Nanobody mutations against a bacterial four-helix bundle protein

The nanobody covered a helical surface of its target, a bacterial four-helix bundle protein. Acidic side chains lay alongside a nonpolar stretch of alanine, leucine and valine. The structures and binding effects described here were all computed, and none was measured.

Target sequence: MCTLAEPSTLQKKAEIFLEKDVYPLLKNFPQSEKFSLSQEIKQSCFKLIRASVMANNLKVVKKRVEWLEEADAEKTLLLVLFGVARTQKYITQKKLL

Starting nanobody sequence: QVQLQESGGGLEQPGGSLRLSCATSGVTGPIKVMGWYRQAPGKQRELVATFLMGNPITYADFVEGRFTISRDNAKNTVYLQMNGLRPEDTAVYYCHALIYNSATGRYIKYWGQGTQVTVSS

Predicted structure:
Amino acid sequence: MCTLAEPSTLQKKAEIFLEKDVYPLLKNFPQSEKFSLSQEIKQSCFKLIRASVMANNLKVVKKRVEWLEEADAEKTLLLVLFGVARTQKYITQKKLL
Amino acid sequence: QVQLQESGGGLEQPGGSLRLSCATSGVTGPIKVMGWYRQAPGKQRELVATFLMGNPITYADFVEGRFTISRDNAKNTVYLQMNGLRPEDTAVYYCHALIYNSATGRYIKYWGQGTQVTVSS
Repeated sequence: MCTLAEPSTLQKKAEIFLEKDVYPLLKNFPQSEKFSLSQEIKQSCFKLIRASVMANNLKVVKKRVEWLEEADAEKTLLLVLFGVARTQKYITQKKLL
Repeated sequence: QVQLQESGGGLEQPGGSLRLSCATSGVTGPIKVMGWYRQAPGKQRELVATFLMGNPITYADFVEGRFTISRDNAKNTVYLQMNGLRPEDTAVYYCHALIYNSATGRYIKYWGQGTQVTVSS
């Protein structure tokens, strides 16, 4: 079962992941994926960061939980997207998150 | 609300076949991800097969061509056809989905309750 981290920790991890892992990996993707798999990976990363920012900044507990659930959903989507990338042989890393 | 309901599990012999079904209800938006996970006793839940909209189907390596995921849109049902069953396939099989929720505008993760598959000689 996926464990939700503290919002400020989740935000920092997501930002570092995008900068240090995702962008370098995407350099190896073919141009044919620029507006498909590569774009979906970037968009999911952006949504993960946004959800963590919202969870970090909101005061109402119920609303923070909703944003953390969205962050968990985007993390799940990213794992699936990397699975596709691995199947296509664009990457070899087994675990990125 | 959204519900996923699995069926089709049971006891089978090695080399046998089972067909798992996952009925979906209450869906108000596109299903982005639909698939199957499994969990054997004392092991972590692991991906079996996943259907990602707009992309090829992904199977775990251990599937080795024995399982096939398919979808019947008319019945809102996703299937896992399991052939060539082995004792190591013994596990609880969970339906899994990532679905757009029109009320919140966000993707939400859903799990079914699981269906037991047991393969024994």

Residues are numbered sequentially along each chain, not by an antibody scheme. At the start, the binder's CDR1 reached target Glu40, Leu77 and Val80, and CDR2 lay over Val80, Leu81 and Val84. CDR3 met the target from Trp67 to Leu77. Each mutation was made in the best design so far.

1. K32H changed binder Lys32 in CDR1, which formed a salt bridge with target Glu40 and rested against Leu77. Given this mutation, the binder was predicted to bind worse than the starting design, which was retained. The mutant could not be placed reliably, so its contacts were unknown. Histidine, shorter and mostly uncharged, was probably a poor substitute in the ion pair.

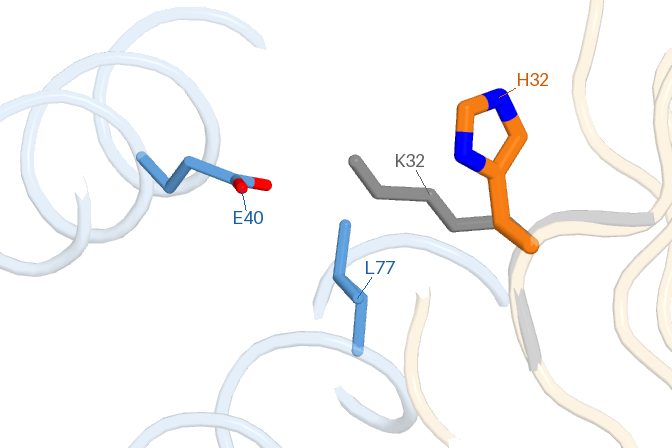
K32H near target Glu40 and Leu77, with the mutant laid onto the earlier design's pose (old side chain gray, new one orange, target residues blue). These views use one predicted model apiece and draw its polar contacts as dashes; the text goes by what most predictions agree on, which may be fewer bonds.

2. Y107I replaced binder Tyr107 in CDR3, which only grazed target Ala73 and Glu74. The mutant was a far stronger predicted binder and became the best design so far. Ile107 packed against both residues, and binder Leu98 gained contact with target Thr76. A compact, branched hydrocarbon apparently fitted here better than the ring, perhaps letting the loop settle closer.

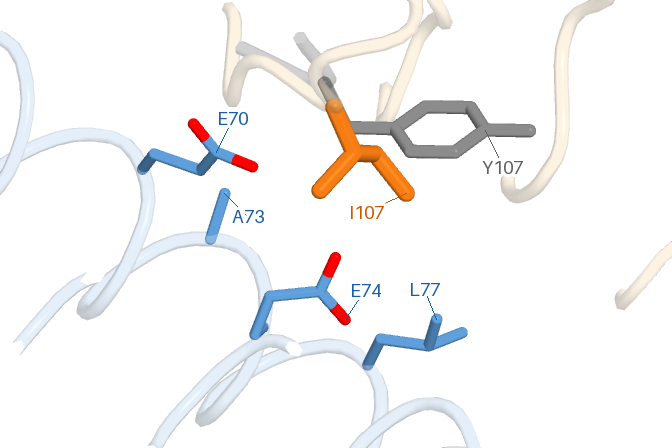
Y107I with target Glu70, Ala73, Glu74 and Leu77.

3. L52Y altered binder Leu52 in CDR2, which sat against target Val80 and Leu81. The predicted affinity trailed that of the best design so far, and leucine stayed. Tyr52 additionally reached Leu77 and Val84, but binder Lys32 lost Leu77 and binder Asn55 lost Val84. The larger ring seemed to take its new contacts at its neighbours' expense.

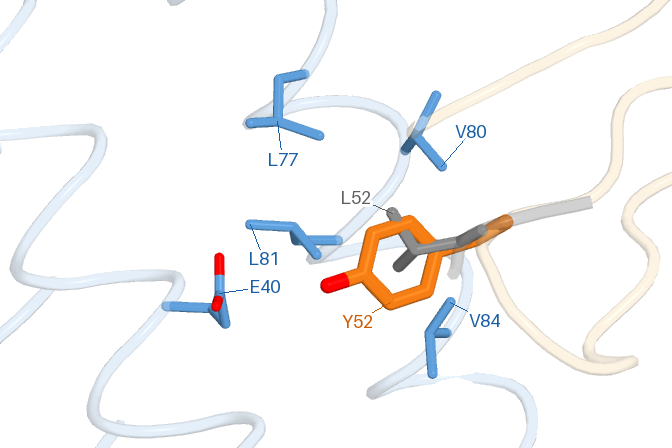
L52Y with target Glu40, Leu77, Val80, Leu81 and Val84.

4. T58Y changed binder Thr58 in CDR2, which leaned on target Val84. Per the model, the mutation probably impaired recognition, and it was dropped. Tyr58 lay against Gly83 instead, and binder Asn55 also lost contact with Val84. The ring may have been too large to sit against the valine.

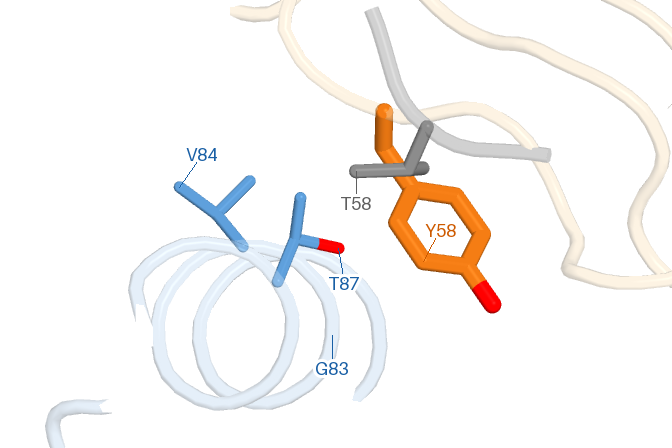
T58Y with target Gly83, Val84 and Thr87.

5. Y100D replaced binder Tyr100 in CDR3, which had no lasting contact with the target. The mutant was predicted to perform worse than the best design so far and was set aside. Asp100 made no lasting contact either, while binder Ile107 gained one with target Leu77. These contacts did not explain the decline.

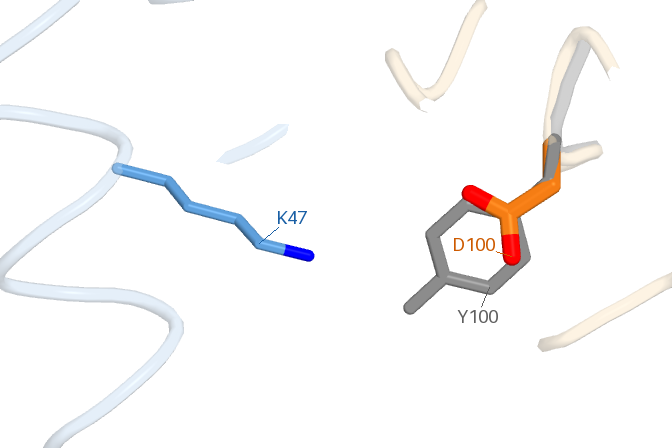
Y100D with target Lys47.

6. I108V shortened binder Ile108 in CDR3, which just brushed target Ala73. With this mutation, the binder was expected to bind about as well as before, and isoleucine stayed. Val108 brushed the same alanine, suggesting that the extra carbon had contributed little.

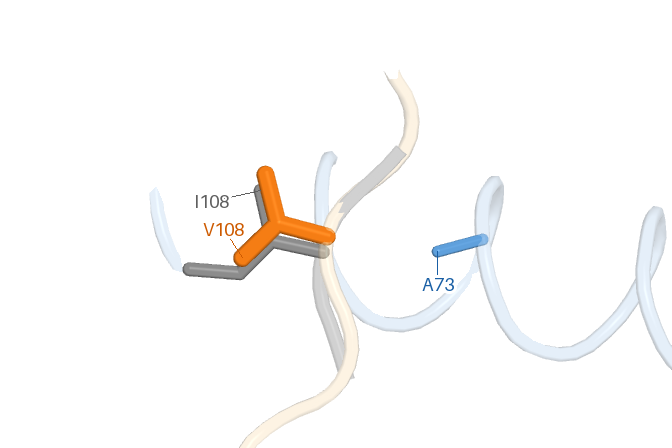
I108V with target Ala73.

7. I108R put arginine in place of the same Ile108, with its light touch on target Ala73. This mutant was a stronger predicted binder and became the best design so far, now carrying Y107I+I108R. Arg108 lay against target Glu69 and formed a salt bridge with it. A long, positive side chain could apparently reach acidic groups that neither isoleucine nor valine could use.

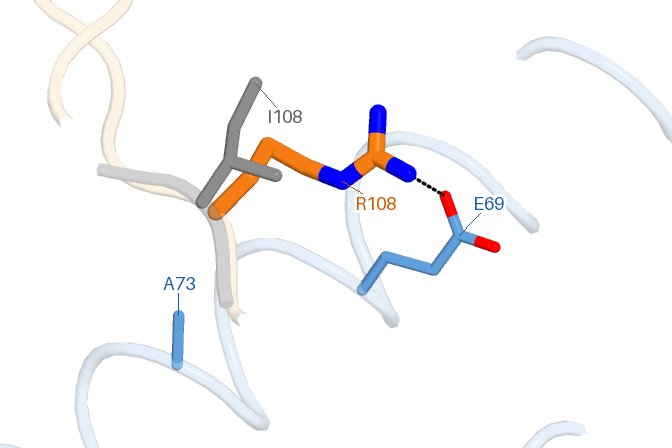
I108R with target Glu69 and Ala73.

8. T58V returned to binder Thr58, which in the current model only skimmed target Gly83, Val84 and Thr87. The computed affinity exceeded that of the best design so far, and the mutation was carried forward. Val58 packed against Val84. Swapping a hydroxyl for a methyl group likely suited this nonpolar spot without adding the bulk of tyrosine.

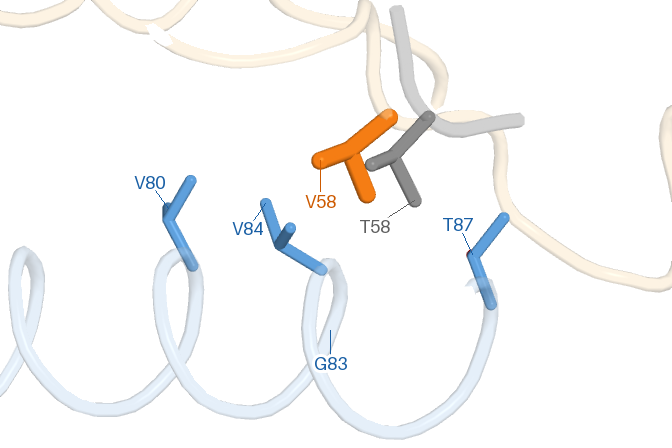
T58V with target Val80, Gly83, Val84 and Thr87.

9. M53N changed binder Met53 in CDR2, which made only faint contact with target Glu40. Per the model, recognition was probably about unchanged, and methionine stayed. Asn53 formed a hydrogen bond to Glu40, while binder Asn55 lost the one it had been making to that residue. The gain and loss may have cancelled.

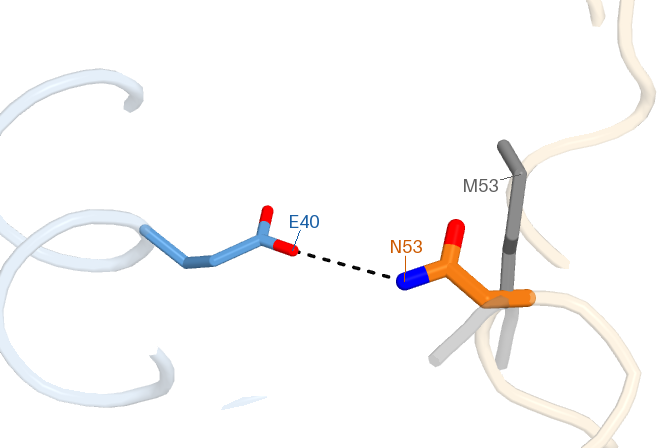
M53N with target Glu40.

10. K109N replaced binder Lys109 in CDR3, which formed a salt bridge with target Asp72, packed against Ala73 and Thr76, and hydrogen-bonded to Thr76. The mutant was predicted to perform on par with the best design so far and was not adopted. Asn109 lost Thr76 but kept Ala73 and hydrogen-bonded to Asp72. A neutral polar partner for the aspartate seemed sufficient.

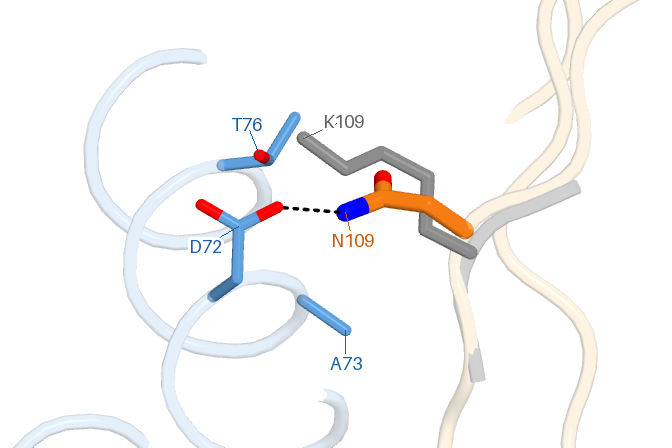
K109N with target Asp72, Ala73 and Thr76.

11. I107R changed binder Ile107, which nestled against target Ala73 and Glu74. Given this mutation, the binder was predicted to bind far worse, so isoleucine stayed. Arg107 kept Ala73 and formed a salt bridge with Glu74, but came close to the positive target Lys47. Repulsion and the loss of compact nonpolar packing probably outweighed the ion pair.

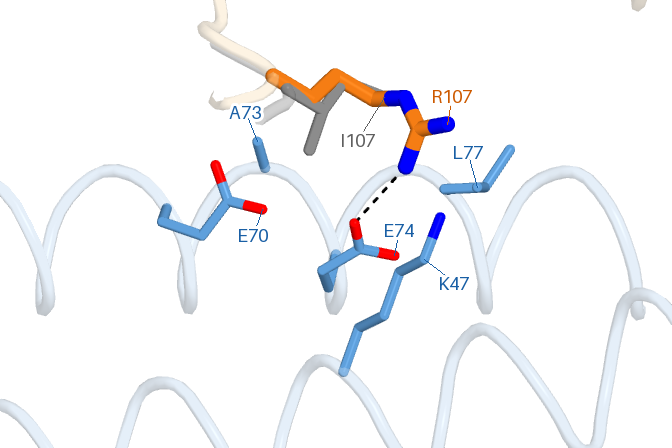
I107R with target Lys47, Glu70, Ala73, Glu74 and Leu77.

12. L52Y was tried again, now alongside Y107I+I108R+T58V, with binder Leu52 still against target Val80 and Leu81. The mutant was a weaker predicted binder than the best design so far and was discarded. Tyr52 hydrogen-bonded to Glu40 and touched Leu77, Leu81 and Val84, but left Val80. Binder Tyr100 gained a hydrogen bond to target Lys47, whereas binder Lys32 lost Leu77 and Asn55 lost its bond to Glu40. Once more, the ring appeared to crowd its neighbours.

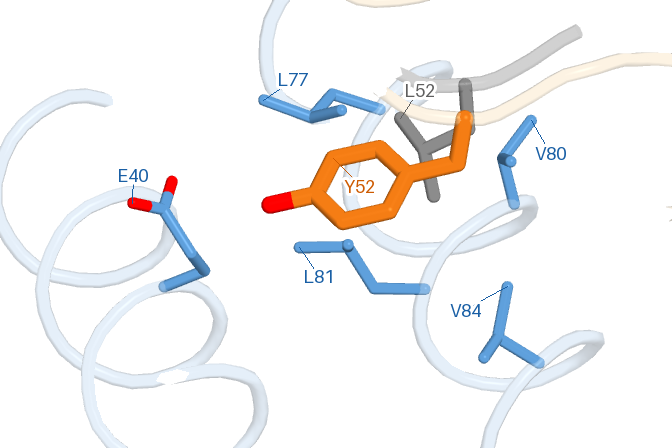
L52Y with target Glu40, Leu77, Val80, Leu81 and Val84.

13. I107N placed an amide at binder Ile107, which packed against target Ala73 and Glu74. The predicted affinity fell far below that of the best design so far, which was retained. Asn107 hydrogen-bonded to Glu74, but the packing disappeared. Binder Lys32, Asn55 and Leu98 also lost contacts with target Leu77, Glu40 and Thr76, respectively. Isoleucine's fit may therefore have steadied the wider interface.

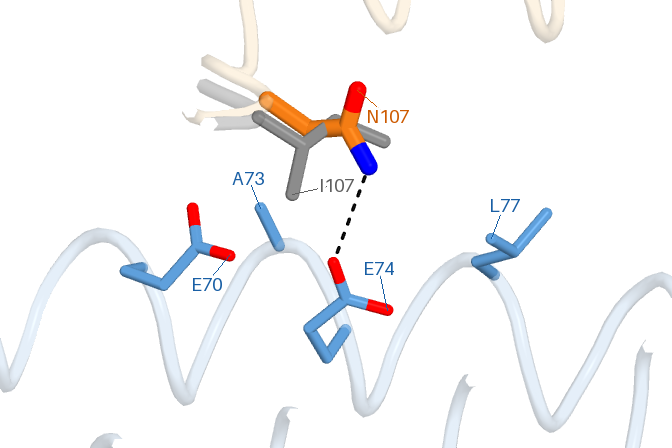
I107N with target Glu70, Ala73, Glu74 and Leu77.

14. P56I replaced binder Pro56 in CDR2, which lightly touched target Val84 and Gln88. Per the model, the mutation probably impaired recognition severely, and proline stayed. Ile56 only grazed Val84. Binder Asn55 lost its hydrogen bond to target Glu40, although binder Met53 gained packing there and Tyr100 bonded to target Lys47. These shifts hardly explained so large a decline, but proline's restricted backbone may have held the loop in shape.

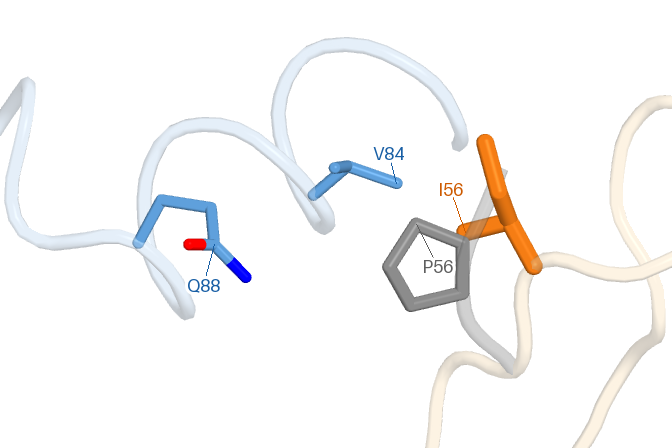
P56I with target Val84 and Gln88.

15. Y100D was repeated in the current design, where binder Tyr100 brushed target Lys47 and Leu77. The mutant was predicted to perform worse than the best design so far and was dropped. Asp100 found no stable partner. Binder Lys32 lost both Glu40 and Leu77 on the target, and Asn55 lost its bond to Glu40. Taken with the earlier attempt, this suggested an indirect cause, such as lost loop support or added negative charge near an acidic surface.

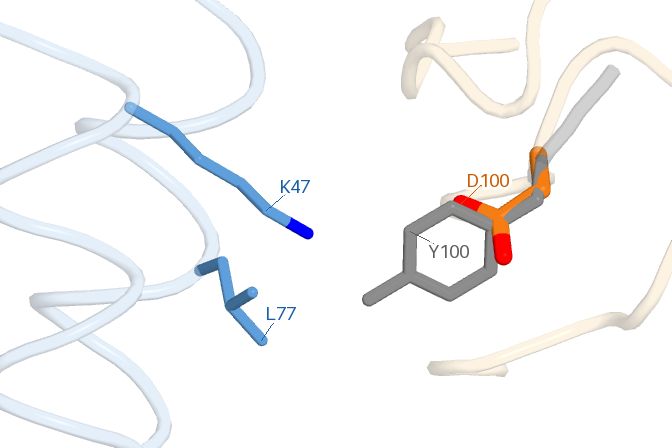
Y100D with target Lys47 and Leu77.

16. I107H put an imidazole ring in place of binder Ile107, again starting from its packing against target Ala73 and Glu74. With this mutation, the binder was expected to bind far worse, and isoleucine remained. His107 hydrogen-bonded to Glu74 and made a backbone hydrogen bond with Glu70, but the packing was gone. Binder Leu98 lost target Thr76, and binder Arg106 lost its salt bridge to Glu70. As with arginine and asparagine, polar bonds apparently could not replace a close nonpolar fit.

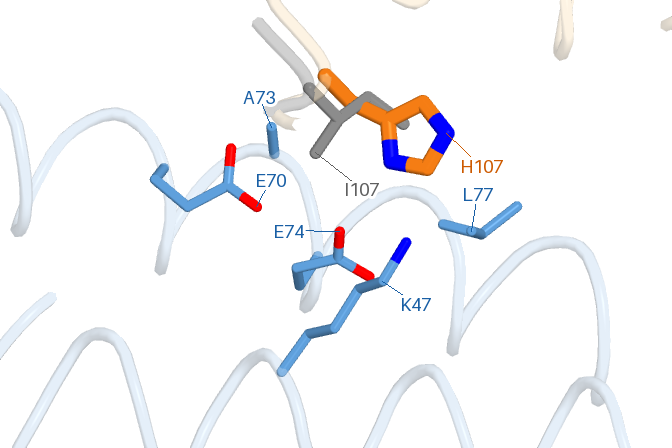
I107H with target Lys47, Glu70, Ala73, Glu74 and Leu77.

The best design overall carried T58V+Y107I+I108R and was predicted to bind far better than the start, with a confidently modelled interface. In that model, binder Arg108 paired with target Glu70 rather than Glu69, so its exact partner was uncertain. Binder framework residue Asp61 also formed a salt bridge with target Arg86.

Final nanobody sequence: QVQLQESGGGLEQPGGSLRLSCATSGVTGPIKVMGWYRQAPGKQRELVATFLMGNPIVYADFVEGRFTISRDNAKNTVYLQMNGLRPEDTAVYYCHALIYNSATGRIRKYWGQGTQVTVSS

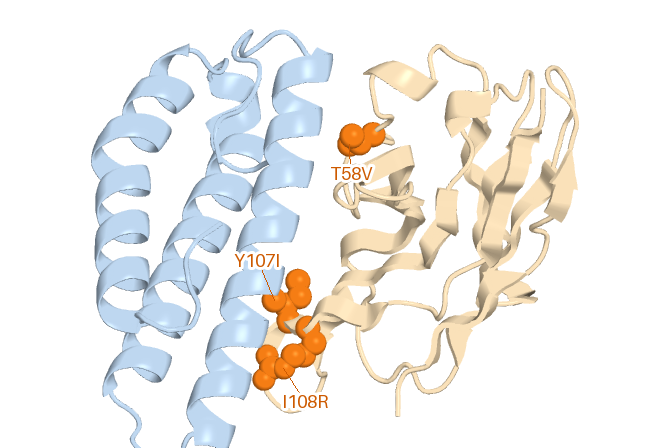
The whole final complex, with the target pale blue, the binder pale orange and side chains that differ from the start shown as orange spheres.

The predictions favored moderately sized nonpolar side chains along the target's helix from Ala73 to Val84. Binder Ile107 against Ala73 and Glu74 gave the largest gain, with Leu52 on Val80 and Leu81 and Val58 on Val84. Leu98 covered Ala73, Thr76 and Leu77, though it was never varied. Around this strip, the models favored positive side chains facing acids: Lys32 at target Glu40 and Arg108 near Glu69 and Glu70, beside the untested Arg106. Position 109 accepted either lysine or asparagine opposite Asp72.

The predictions argued against tyrosine at 52 or 58, polar, charged or aromatic residues at 107, histidine at 32 and aspartate at 100. They also favored keeping Pro56 despite its slight contact. A new hydrogen bond or salt bridge was no guarantee of better predicted binding, especially when it cost packing or displaced a neighbour.